Side-chain requirements of an antibody interface with a Brachyspira BspA-like protein

The target is a BspA-like surface antigen from Brachyspira, and the sequence used here may represent a single domain of it. The site is built mainly from loops and is largely polar: one stretch runs from Thr66 to Ser74, and another from Asn88 to Thr101, including the charged residues Arg91 and Asp93.

Target sequence: MEGISALTTVLLPPIQQITAGFFKDCTSLVNVKIPSSIIKINDNSFENCTSLKNIEYLGTSPNALTASPFTSVSPTDLYLPNAASNPNDNRWDNFLGVSWTSIHYGNSITY

The binder is an antibody Fv, with the starting sequence: VH: QVQLVESGAEVKKPGSSVKVSCKASGGNILRYIISWVRQAPGRGLEWMGRFNAGNGKTNYAQNFPGRVTITADKSTSTVYMELRSLTSDDTAVYYCAREGHGIAFGVWGQGTMVTVSS VL: AIRMTQSPSTLSASVGDRVTITCRASQTIEDDLAWYQQKPGKAPKLLIYDATNLQSGVPSRFSGSGSGTEFTLTISSLQPDDFATYYCQQFKFSGQYTFGQGTRLEIK

Computed backbone of the complex, before any changes:
């Protein structure tokens, strides 16, 4: 997947770990969908994904995936189709090691 | 490994304000959610407030009603905590801390001693 | 606000001892609890997050247990480097975090 310039949206495969550099230099990648089955994503998986903006997570718990895969990029929008807003719950605020600009509870990415 | 670096020690008079800075070594602190925690000499840890640089939201502890402001300067990649209307009870070490997974504080600044004396 | 009460306030122990420190929350915090170690003149160091998860680089003699309202930090075989003050901290919803008052672990 490294360096594929035409790829704009990806659904991550339900494997145990996404390896380092898997999406490195995917400069057109805007949207990433993360299935609930993934438990590990390597820190450098999305290196130089300069267009990355929207992350969708299909899980229901921010503790089910402890990865911080966005070390060189700053996505802004988190979509949680299977989670509801709770004003007393700040566990999603730091999900995947990102301080999210917007969290879209109950919504999927719209294409 | 990213470290948090705070501004130097300060001596203040009662009634004044103090503004402590926090920066990340080798990175941009504005990628993180930052809390401020203080510790009076010989006392325990006291959470003061939280700043989310991604959305600009703050949360403040109720023990500091109207006295704490946490801000950021994007041009210098710096987070600030200002505590107003100082009394001798505000003499403490002030820490900035980065929230990690589980909202636990995994990375701390070295601490800034603020002494309030007449 | 959720009050956190640690016991004991001070504990004297010898190298090699098994040590336990408890933390009680005034209402359920599920697993939203962290443990910190602090040595004089130093910033706190994270030991345990989410009640039971050992932070990277922390020795395996440290462990955390509990959920709901009662939590325990255990040091299975006390080492000289472990003499410090220990704090629990809850992080239940809305970022209204509170710390326990601390447990000072002293050499006997």
């Amino acid at each position: 997947m490294e360096g594929i310039s035409a790829l704009t949206t990806v659904l991550l495969p339900p494997i145990q770990q996404i390896t380092a550099g898997f999406f490195k230099d995917c400069t057109s990648l805007v949207n990433v969908k993360i299935p609930s089955s993934i438990i590990k994503i390597n820190d450098n998986s999305f290196e130089n994904c300069t267009s990355l903006k929207n992350i969708e997570y299909l899980g229901t718990s921010p503790n089910a995936l402890t990865a911080s895969p966005f070390t060189s990029v700053s996505p802004t929008d988190l979509y949680l189709p299977n989670a509801a807003s709770n004003p007393n719950d700040n566990r999603w605020d730091n999900f995947l090691g990102v301080s999210w600009t917007s969290i879209h509870y109950g919504n999927s990415i719209t294409y | 490994q990213v470290q948090l670096v705070e501004s130097g020690a300060e001596v203040k008079k009662p009634g004044s304000s103090v503004k402590v800075s926090c920066k990340a070594s080798g990175g941009n602190i504005l990628r993180y959610i930052i809390s401020w925690v203080r510790q009076a000499p010989g006392r325990g840890l006291e959470w003061m407030g939280r700043f989310n640089a991604g959305n600009g939201k703050t949360n403040y502890a109720q023990n500091f009603p109207g006295r704490v402001t946490i801000t950021a300067d994007k041009s210098t990649s710096t987070v600030y905590m200002e505590l107003r209307s100082l009394t001798s009870d505000d003499t403490a070490v002030y820490y900035c801390a980065r929230e990690g997974h589980g909202i636990a504080f995994g990375v701390w600044g070295q601490g800034t001693m603020v002494t309030v004396s007449s | 606000a959720i009050r956190m009460t640690q016991s004991p306030s001070t504990l004297s122990a010898s190298v090699g001892d098994r040590v336990t420190i408890t933390c009680r929350a005034s209402q359920t915090i599920e697993d939203d609890l962290a443990w910190y170690q602090q040595k004089p003149g130093k910033a706190p160091k994270l030991l345990i997050y989410d009640a039971t998860n050992l932070q990277s680089g922390v020795p395996s003699r440290f462990s955390g247990s509990g959920s709901g309202t009662e939590f325990t930090l255990t040091i299975s075989s006390l080492q000289p480097d472990d003499f410090a003050t220990y704090y629990c901290q809850q992080f239940k919803f809305s970022g209204q975090y509170t710390f326990g008052q601390g447990t000072r672990l002293e050499i006997k």

Binder residues are marked HC (heavy chain) or LC (light chain) and numbered sequentially along each chain, not by an antibody convention; unmarked residues belong to the target. All structures are models, and every effect on binding is computed from them rather than measured. Each step mutates the baseline, the best design up to that point, and is compared with it.

1. HC Ile103→Gly with LC Phe93→Tyr leaves predicted binding about the same. In CDR-H3, the isoleucine rests against Arg91, whereas glycine makes no lasting contact. In CDR-L3, the phenylalanine lies against Asn88, which tyrosine only grazes. HC Arg31 also loses its hydrogen bond to the Thr71 backbone. These contacts appear dispensable, and the baseline is unchanged.

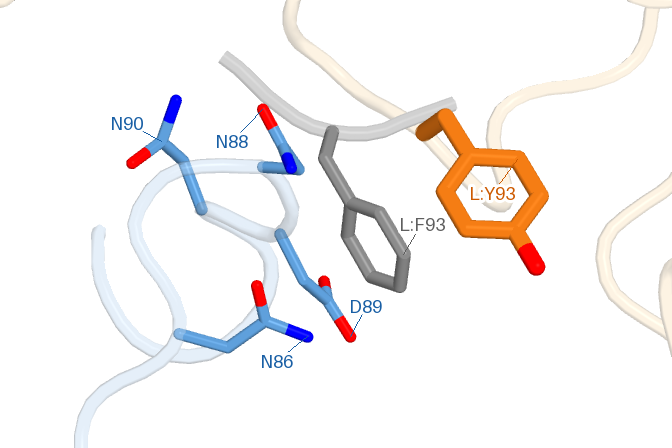
LC Phe93→Tyr near Asn88, Asp89 and Asn90, with the old side chain in gray, the new one in orange and target residues in blue. Throughout, dashed lines are the polar contacts of just the one model drawn; the text counts only contacts that most of the models share.

2. HC Gly54→Val is predicted to weaken binding. This CDR-H2 glycine hydrogen-bonds to Thr101 through its backbone, and the valine variant cannot be placed reliably on the target. The loop may need glycine's conformational freedom, or may lack room for a side chain. Glycine stays.

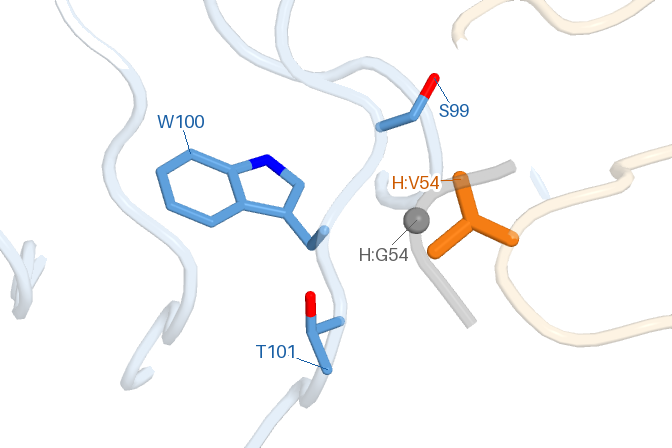
HC Gly54→Val beside Ser99, Trp100 and Thr101.

3. Combining HC Gly54→Leu with LC Asp50→Asn gives a poorer predicted binder, which is set aside. The mutations alter the glycine bonded to Thr101 and remove the charge that CDR-L2 pairs with Arg91. The resulting complex is too uncertain to interpret. Step 2 makes the glycine a plausible cause, but the two effects are not separated.

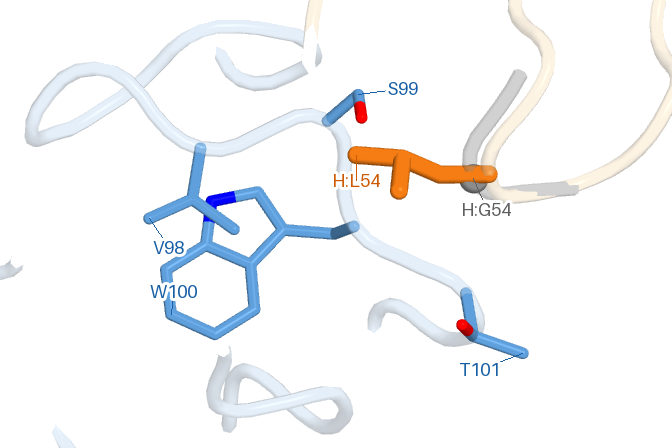
HC Gly54→Leu near Ser99, Trp100 and Thr101, with the variant laid onto the earlier design's pose.

4. HC Ile103→Phe together with LC Tyr97→Phe scores below the baseline and is dropped. The first puts a rigid ring where isoleucine meets Arg91; the second deletes the CDR-L3 hydroxyl that hydrogen-bonds to Asn90. No dependable binding geometry emerges, so crowding, the missing hydroxyl or both could be responsible.

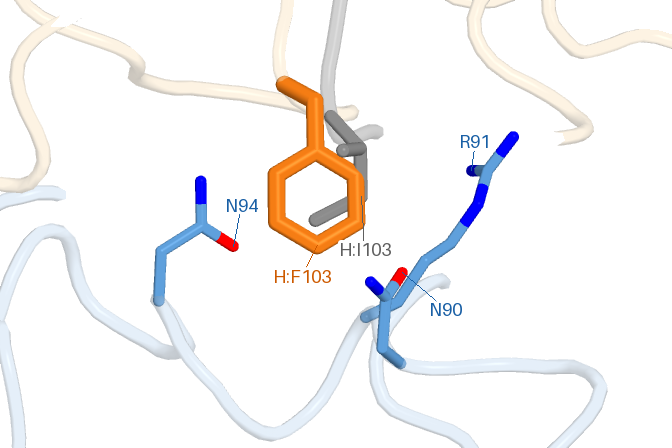
HC Ile103→Phe near Asn90, Arg91 and Asn94.

5. HC Ile103→Gly alone makes no appreciable difference to predicted binding. As in step 1, the contact with Arg91 disappears and nothing replaces it, suggesting that isoleucine contributes little in this setting. The starting design remains the baseline.

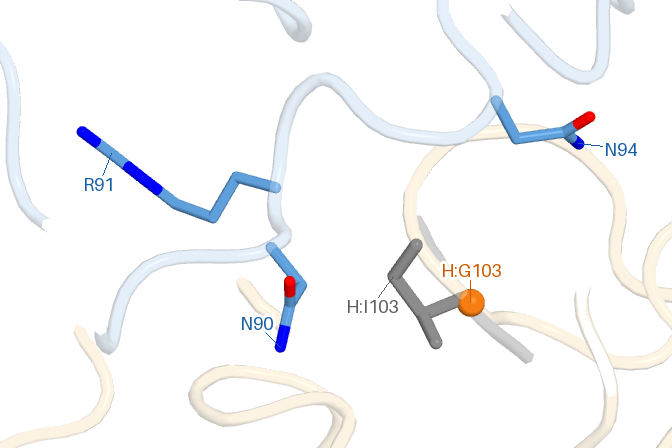
HC Ile103→Gly with Asn90, Arg91 and Asn94.

6. LC Asp32→Trp is predicted to strengthen binding. The CDR-L1 aspartate forms a salt bridge with Arg91, while tryptophan lies against both Arg91 and Asp89. An exposed salt bridge often yields little, because both charges are already well solvated, whereas an indole ring buries a broad surface and is a good partner for arginine. That trade may explain the gain, and the variant becomes the baseline.

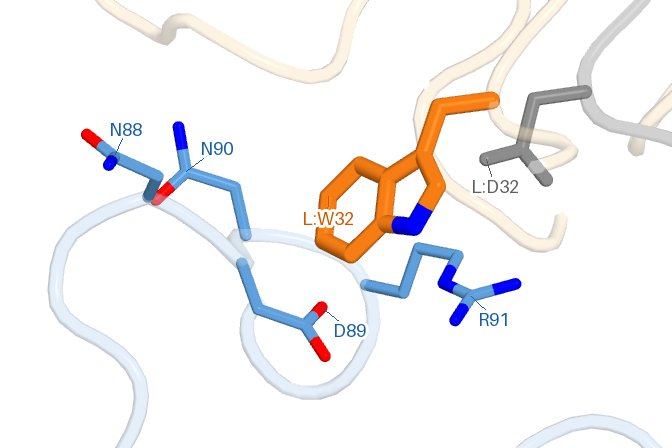
LC Asp32→Trp beside Asn88, Asp89, Asn90 and Arg91.

7. With HC Arg50→Ser and LC Asn53→Thr, the design is a poorer predicted binder and is not retained. The CDR-H2 arginine runs along Asn90 and forms a salt bridge with Asp93, and serine has neither its reach nor its charge. The CDR-L2 asparagine has no persistent contact to lose. The arginine is therefore the likelier cause, although the variant's position on the target is unresolved.

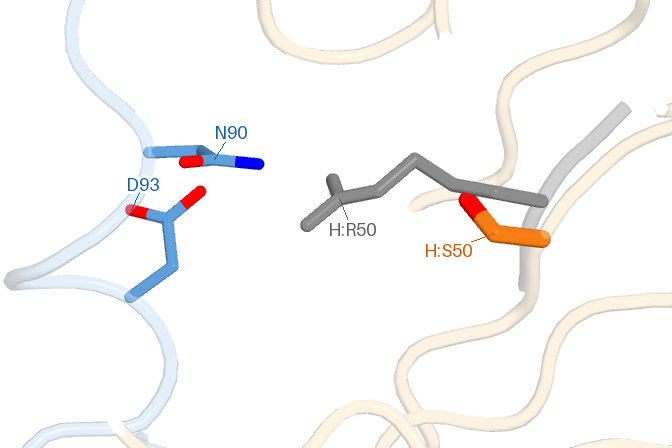
HC Arg50→Ser near Asn90 and Asp93.

8. HC Ile33→Phe with HC Glu99→Ala is predicted to diminish binding greatly. In the baseline, the CDR-H1 isoleucine sits against Asp93 and Ser99, and the CDR-H3 glutamate hydrogen-bonds to Asn94 through its backbone. The variant yields no trustworthy complex. Alanine keeps the same backbone groups, so crowding by the ring or a change in loop support may be involved. Neither mutation is isolated, and neither is kept.

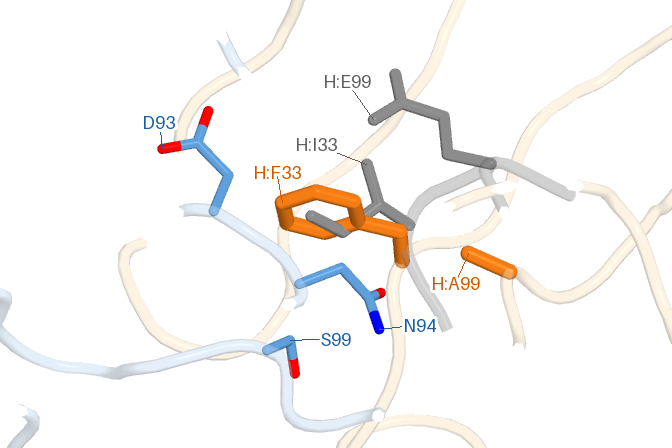
HC Ile33→Phe and HC Glu99→Ala near Asp93, Asn94 and Ser99.

9. HC His101→Tyr scores level with the baseline. This CDR-H3 histidine contacts Thr66 and hydrogen-bonds to the Pro62 backbone. Tyrosine covers Thr66 and Ala67 and bonds to the Ser68 backbone instead, while LC Ser94 loses a hydrogen bond to Asn90. Either polar ring seems to suit this edge of the site, and histidine is retained.

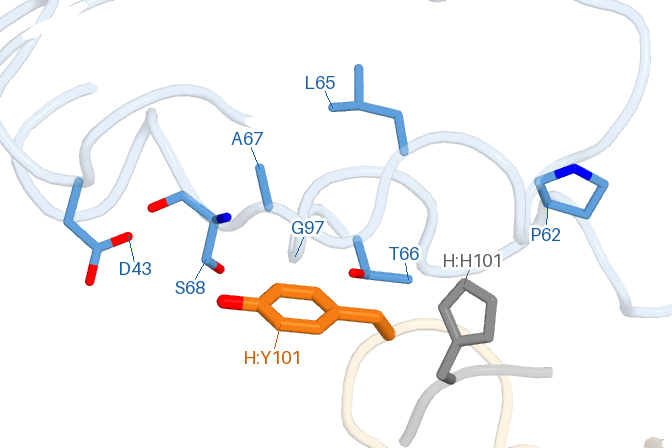
HC His101→Tyr near Pro62, Thr66, Ala67 and Ser68.

10. HC Arg31→Ala is predicted to weaken binding. From CDR-H1, arginine reaches the backbone of Phe70 and Val73, where its guanidinium can donate hydrogen bonds to carbonyl oxygens, and its own backbone bonds to Ser99. Alanine cannot span that distance. Its complex is poorly defined, consistent with the loss of an anchor, and arginine stays.

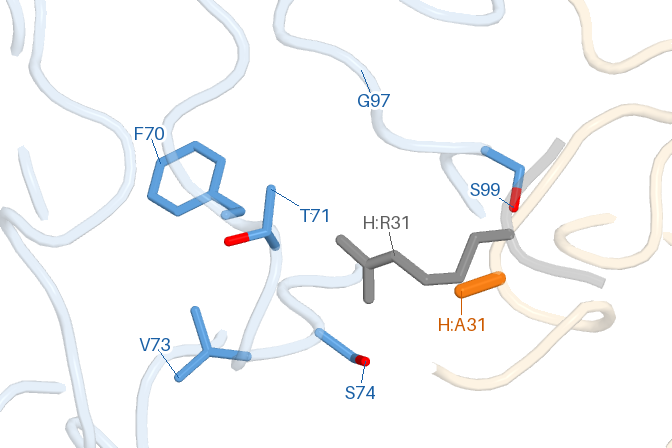
HC Arg31→Ala with Phe70, Val73, Ser74 and Ser99.

11. LC Asn53→Thr on its own has little effect on predicted binding and is not adopted. Neither residue holds a contact with the target, although the bond from LC Ser94 to Asn90 is lost elsewhere. Because the baseline is the one used in step 7, this result points to HC Arg50→Ser as the source of that decline.

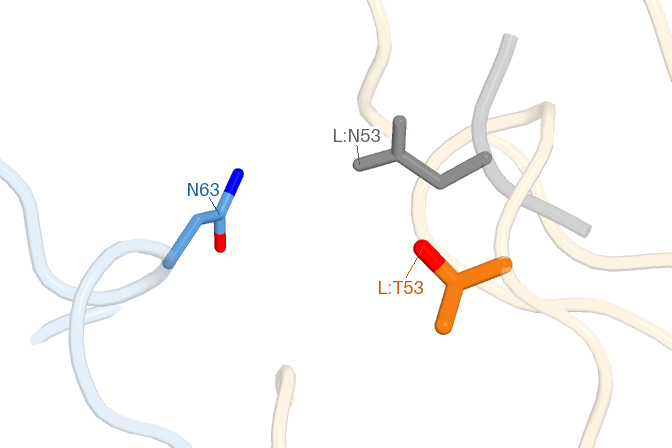
LC Asn53→Thr in the vicinity of Asn63.

12. LC Asp50→Thr and LC Phe93→Thr together are predicted to boost binding. LC Thr50 gives up the salt bridge with Arg91 and settles against Asn63, while LC Thr93, like the phenylalanine, only brushes Asn88. LC Trp32 leaves Asp89 and gains Pro62 and Asn63 in a helical segment, and LC Glu30 now pairs with Arg91. The light chain thus seems to reach new surface while still complementing the arginine's charge. Neither mutation can be credited alone, and both enter the baseline.

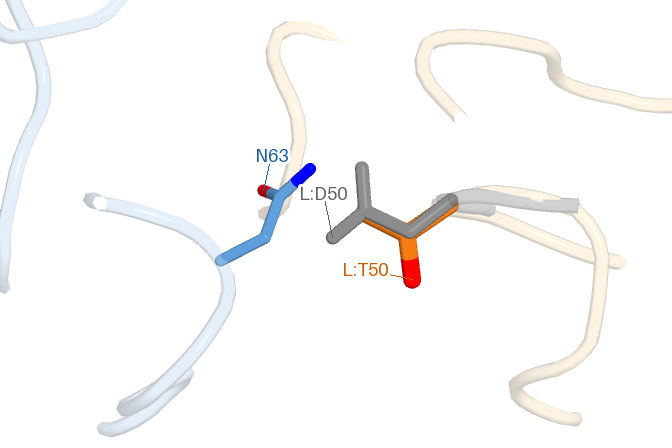
LC Asp50→Thr beside Asn63, with the old binder laid onto the new pose.

13. HC Glu99→Trp gives a poorer predicted binder. Tryptophan contacts Asn90 and Asn94, but the backbone hydrogen bond to Asn94 is gone. HC Arg50 also stops resting on Asn90, and LC Ser94 loses its main-chain bond with Asn88. The large ring probably disturbs its neighbours more than its own contacts can repay, and glutamate is kept.

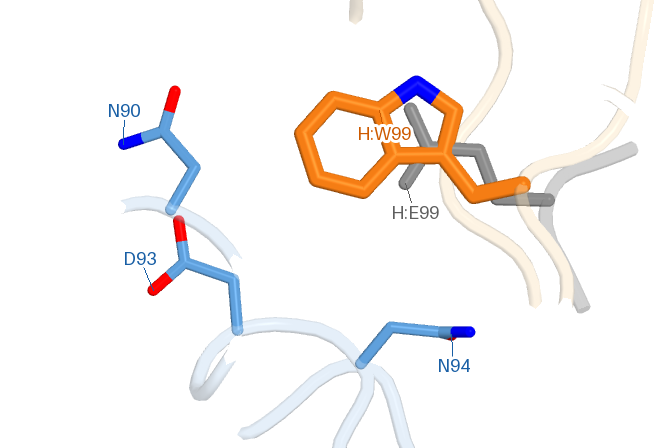
HC Glu99→Trp near Asn90, Asp93 and Asn94.

14. LC Trp32→Asp with LC Thr93→Phe, which restores both starting residues, scores below the baseline. Aspartate hydrogen-bonds to Asn63 and meets Arg91 in a salt bridge, but lacks the ring's coverage of Pro62 and Asn63. LC position 93 remains marginal to Asn88 with either residue. The contacts suggest that losing tryptophan matters more, though both changes are made at once. The baseline stands.

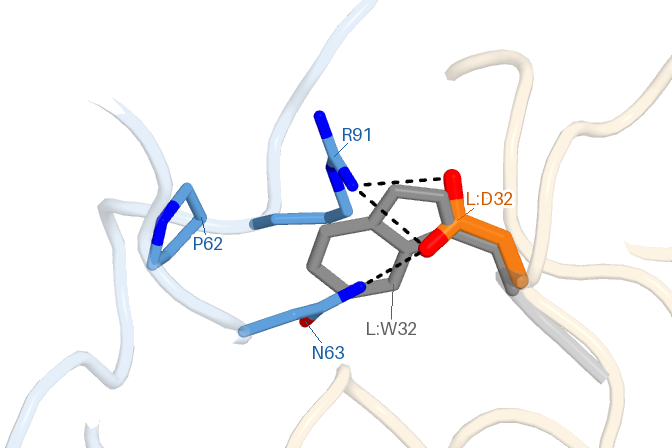
LC Trp32→Asp beside Pro62, Asn63 and Arg91.

15. LC Phe91→Leu is neutral for predicted binding and is not carried forward. This CDR-L3 phenylalanine touches Arg91 in the starting design, but has no sustained target contact in the present baseline, and leucine makes none either. A smaller hydrophobic residue appears to serve equally well.

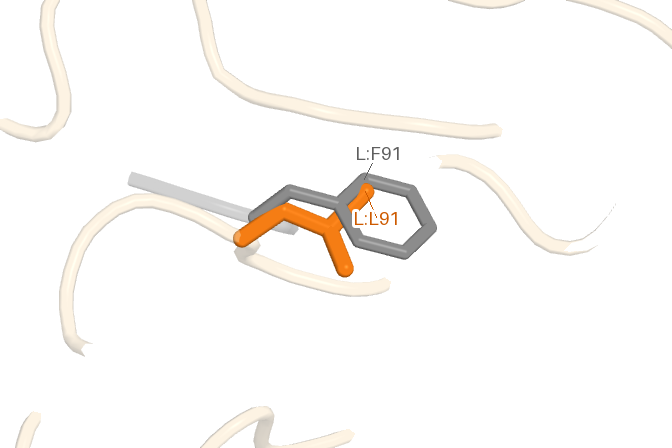
LC Phe91→Leu, with no target residue near enough to be drawn.

16. HC Ile103→Leu is predicted to strengthen binding, and it joins the baseline. Isoleucine now lies against Asn90, as does leucine. Elsewhere, HC His101 gains a hydrogen bond to Ser68, while HC Ile33 loses contact with Ser99 and HC Glu99 loses its backbone bond to Asn94. These changes do not clearly explain the gain. Since glycine was tolerated earlier, an effect on how CDR-H3 sits is more plausible than a simple need for bulk.

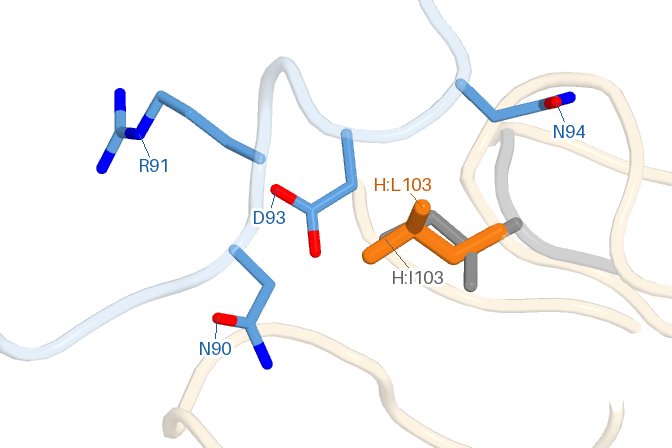
HC Ile103→Leu near Asn90, Arg91, Asp93 and Asn94.

17. LC Trp32→Asp alone is predicted to diminish binding, so tryptophan stays. Aspartate again bonds to Asn63 and pairs with Arg91, and HC Leu103 gains contact with that arginine. These do not appear to compensate for a ring spanning Pro62, Asn63 and Arg91. The result agrees with steps 6 and 14, and shows the preference for tryptophan holding as the surroundings change.

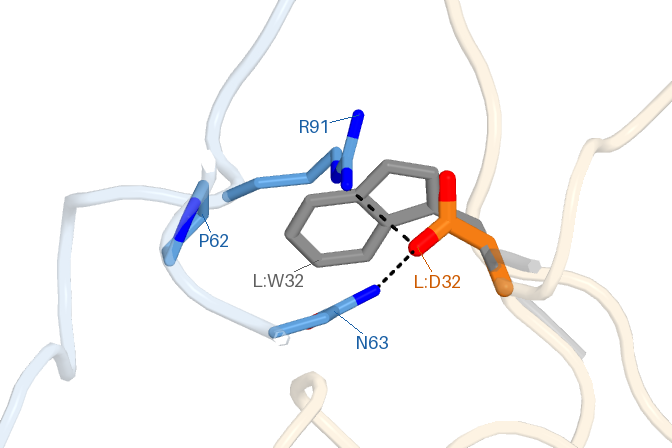
LC Trp32→Asp with Pro62, Asn63 and Arg91.

18. HC Ile33→Lys scores below the baseline and is discarded. Lysine keeps the isoleucine's contacts with Asp93 and Asn94 and adds hydrogen bonds to Asn94, Ser99 and the Asp93 backbone; HC Glu99 also gains a bond to Asn94. The added bonds do not account for the outcome. One possibility is that confining and desolvating a flexible, charged side chain costs more than they return.

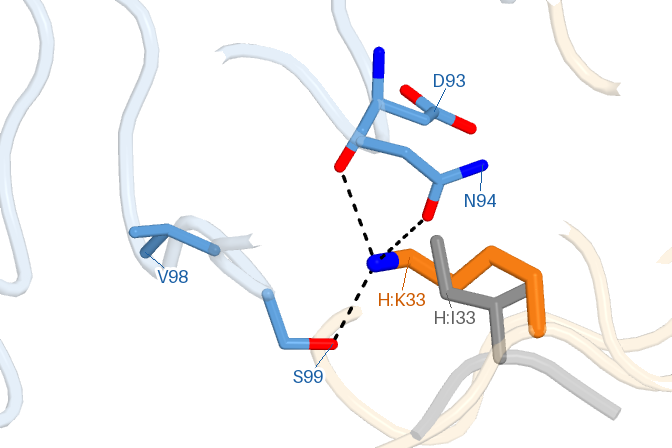
HC Ile33→Lys near Asp93, Asn94 and Ser99.

The best design overall is that of step 16, carrying HC Ile103→Leu, LC Asp32→Trp, LC Asp50→Thr and LC Phe93→Thr. It is a far better predicted binder than the starting design, although confidence in its modelled interface is only moderate.

Final sequence: VH: QVQLVESGAEVKKPGSSVKVSCKASGGNILRYIISWVRQAPGRGLEWMGRFNAGNGKTNYAQNFPGRVTITADKSTSTVYMELRSLTSDDTAVYYCAREGHGLAFGVWGQGTMVTVSS VL: AIRMTQSPSTLSASVGDRVTITCRASQTIEDWLAWYQQKPGKAPKLLIYTATNLQSGVPSRFSGSGSGTEFTLTISSLQPDDFATYYCQQFKTSGQYTFGQGTRLEIK

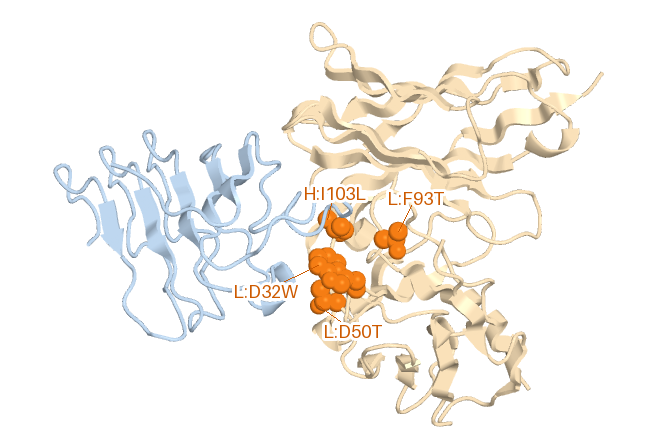
The whole final complex, with the target in pale blue, the binder in pale orange and side chains that differ from the start as orange spheres.

On the light chain, the predictions favor a broad aromatic residue at LC 32, covering Pro62, Asn63 and Arg91; tryptophan consistently outperforms aspartate despite the latter's salt bridge. Threonine at LC 50, against Asn63, is favored as a pair with threonine at LC 93. LC Ser94 and LC Tyr97 hydrogen-bond to Asn88 and Asn90, respectively, though their individual worth is untested. LC 53 and LC 91 tolerate the conservative changes tried.

On the heavy chain, the predictions favor long, positively charged side chains at HC 31, which bonds to Ser74 in the final model, and at HC 50, which pairs with Asp93. They also favor isoleucine at HC 33 against Asp93 and Asn94, glycine at HC 54, glutamate at HC 99, a polar ring at HC 101 over Thr66 and Ala67, and leucine at HC 103 against Asn90. They argue against shortening either arginine, adding a bulky side chain at HC 54 or HC 99, and placing lysine at HC 33. Even on this polar surface, extra hydrogen bonds or salt bridges do not by themselves make a better predicted binder.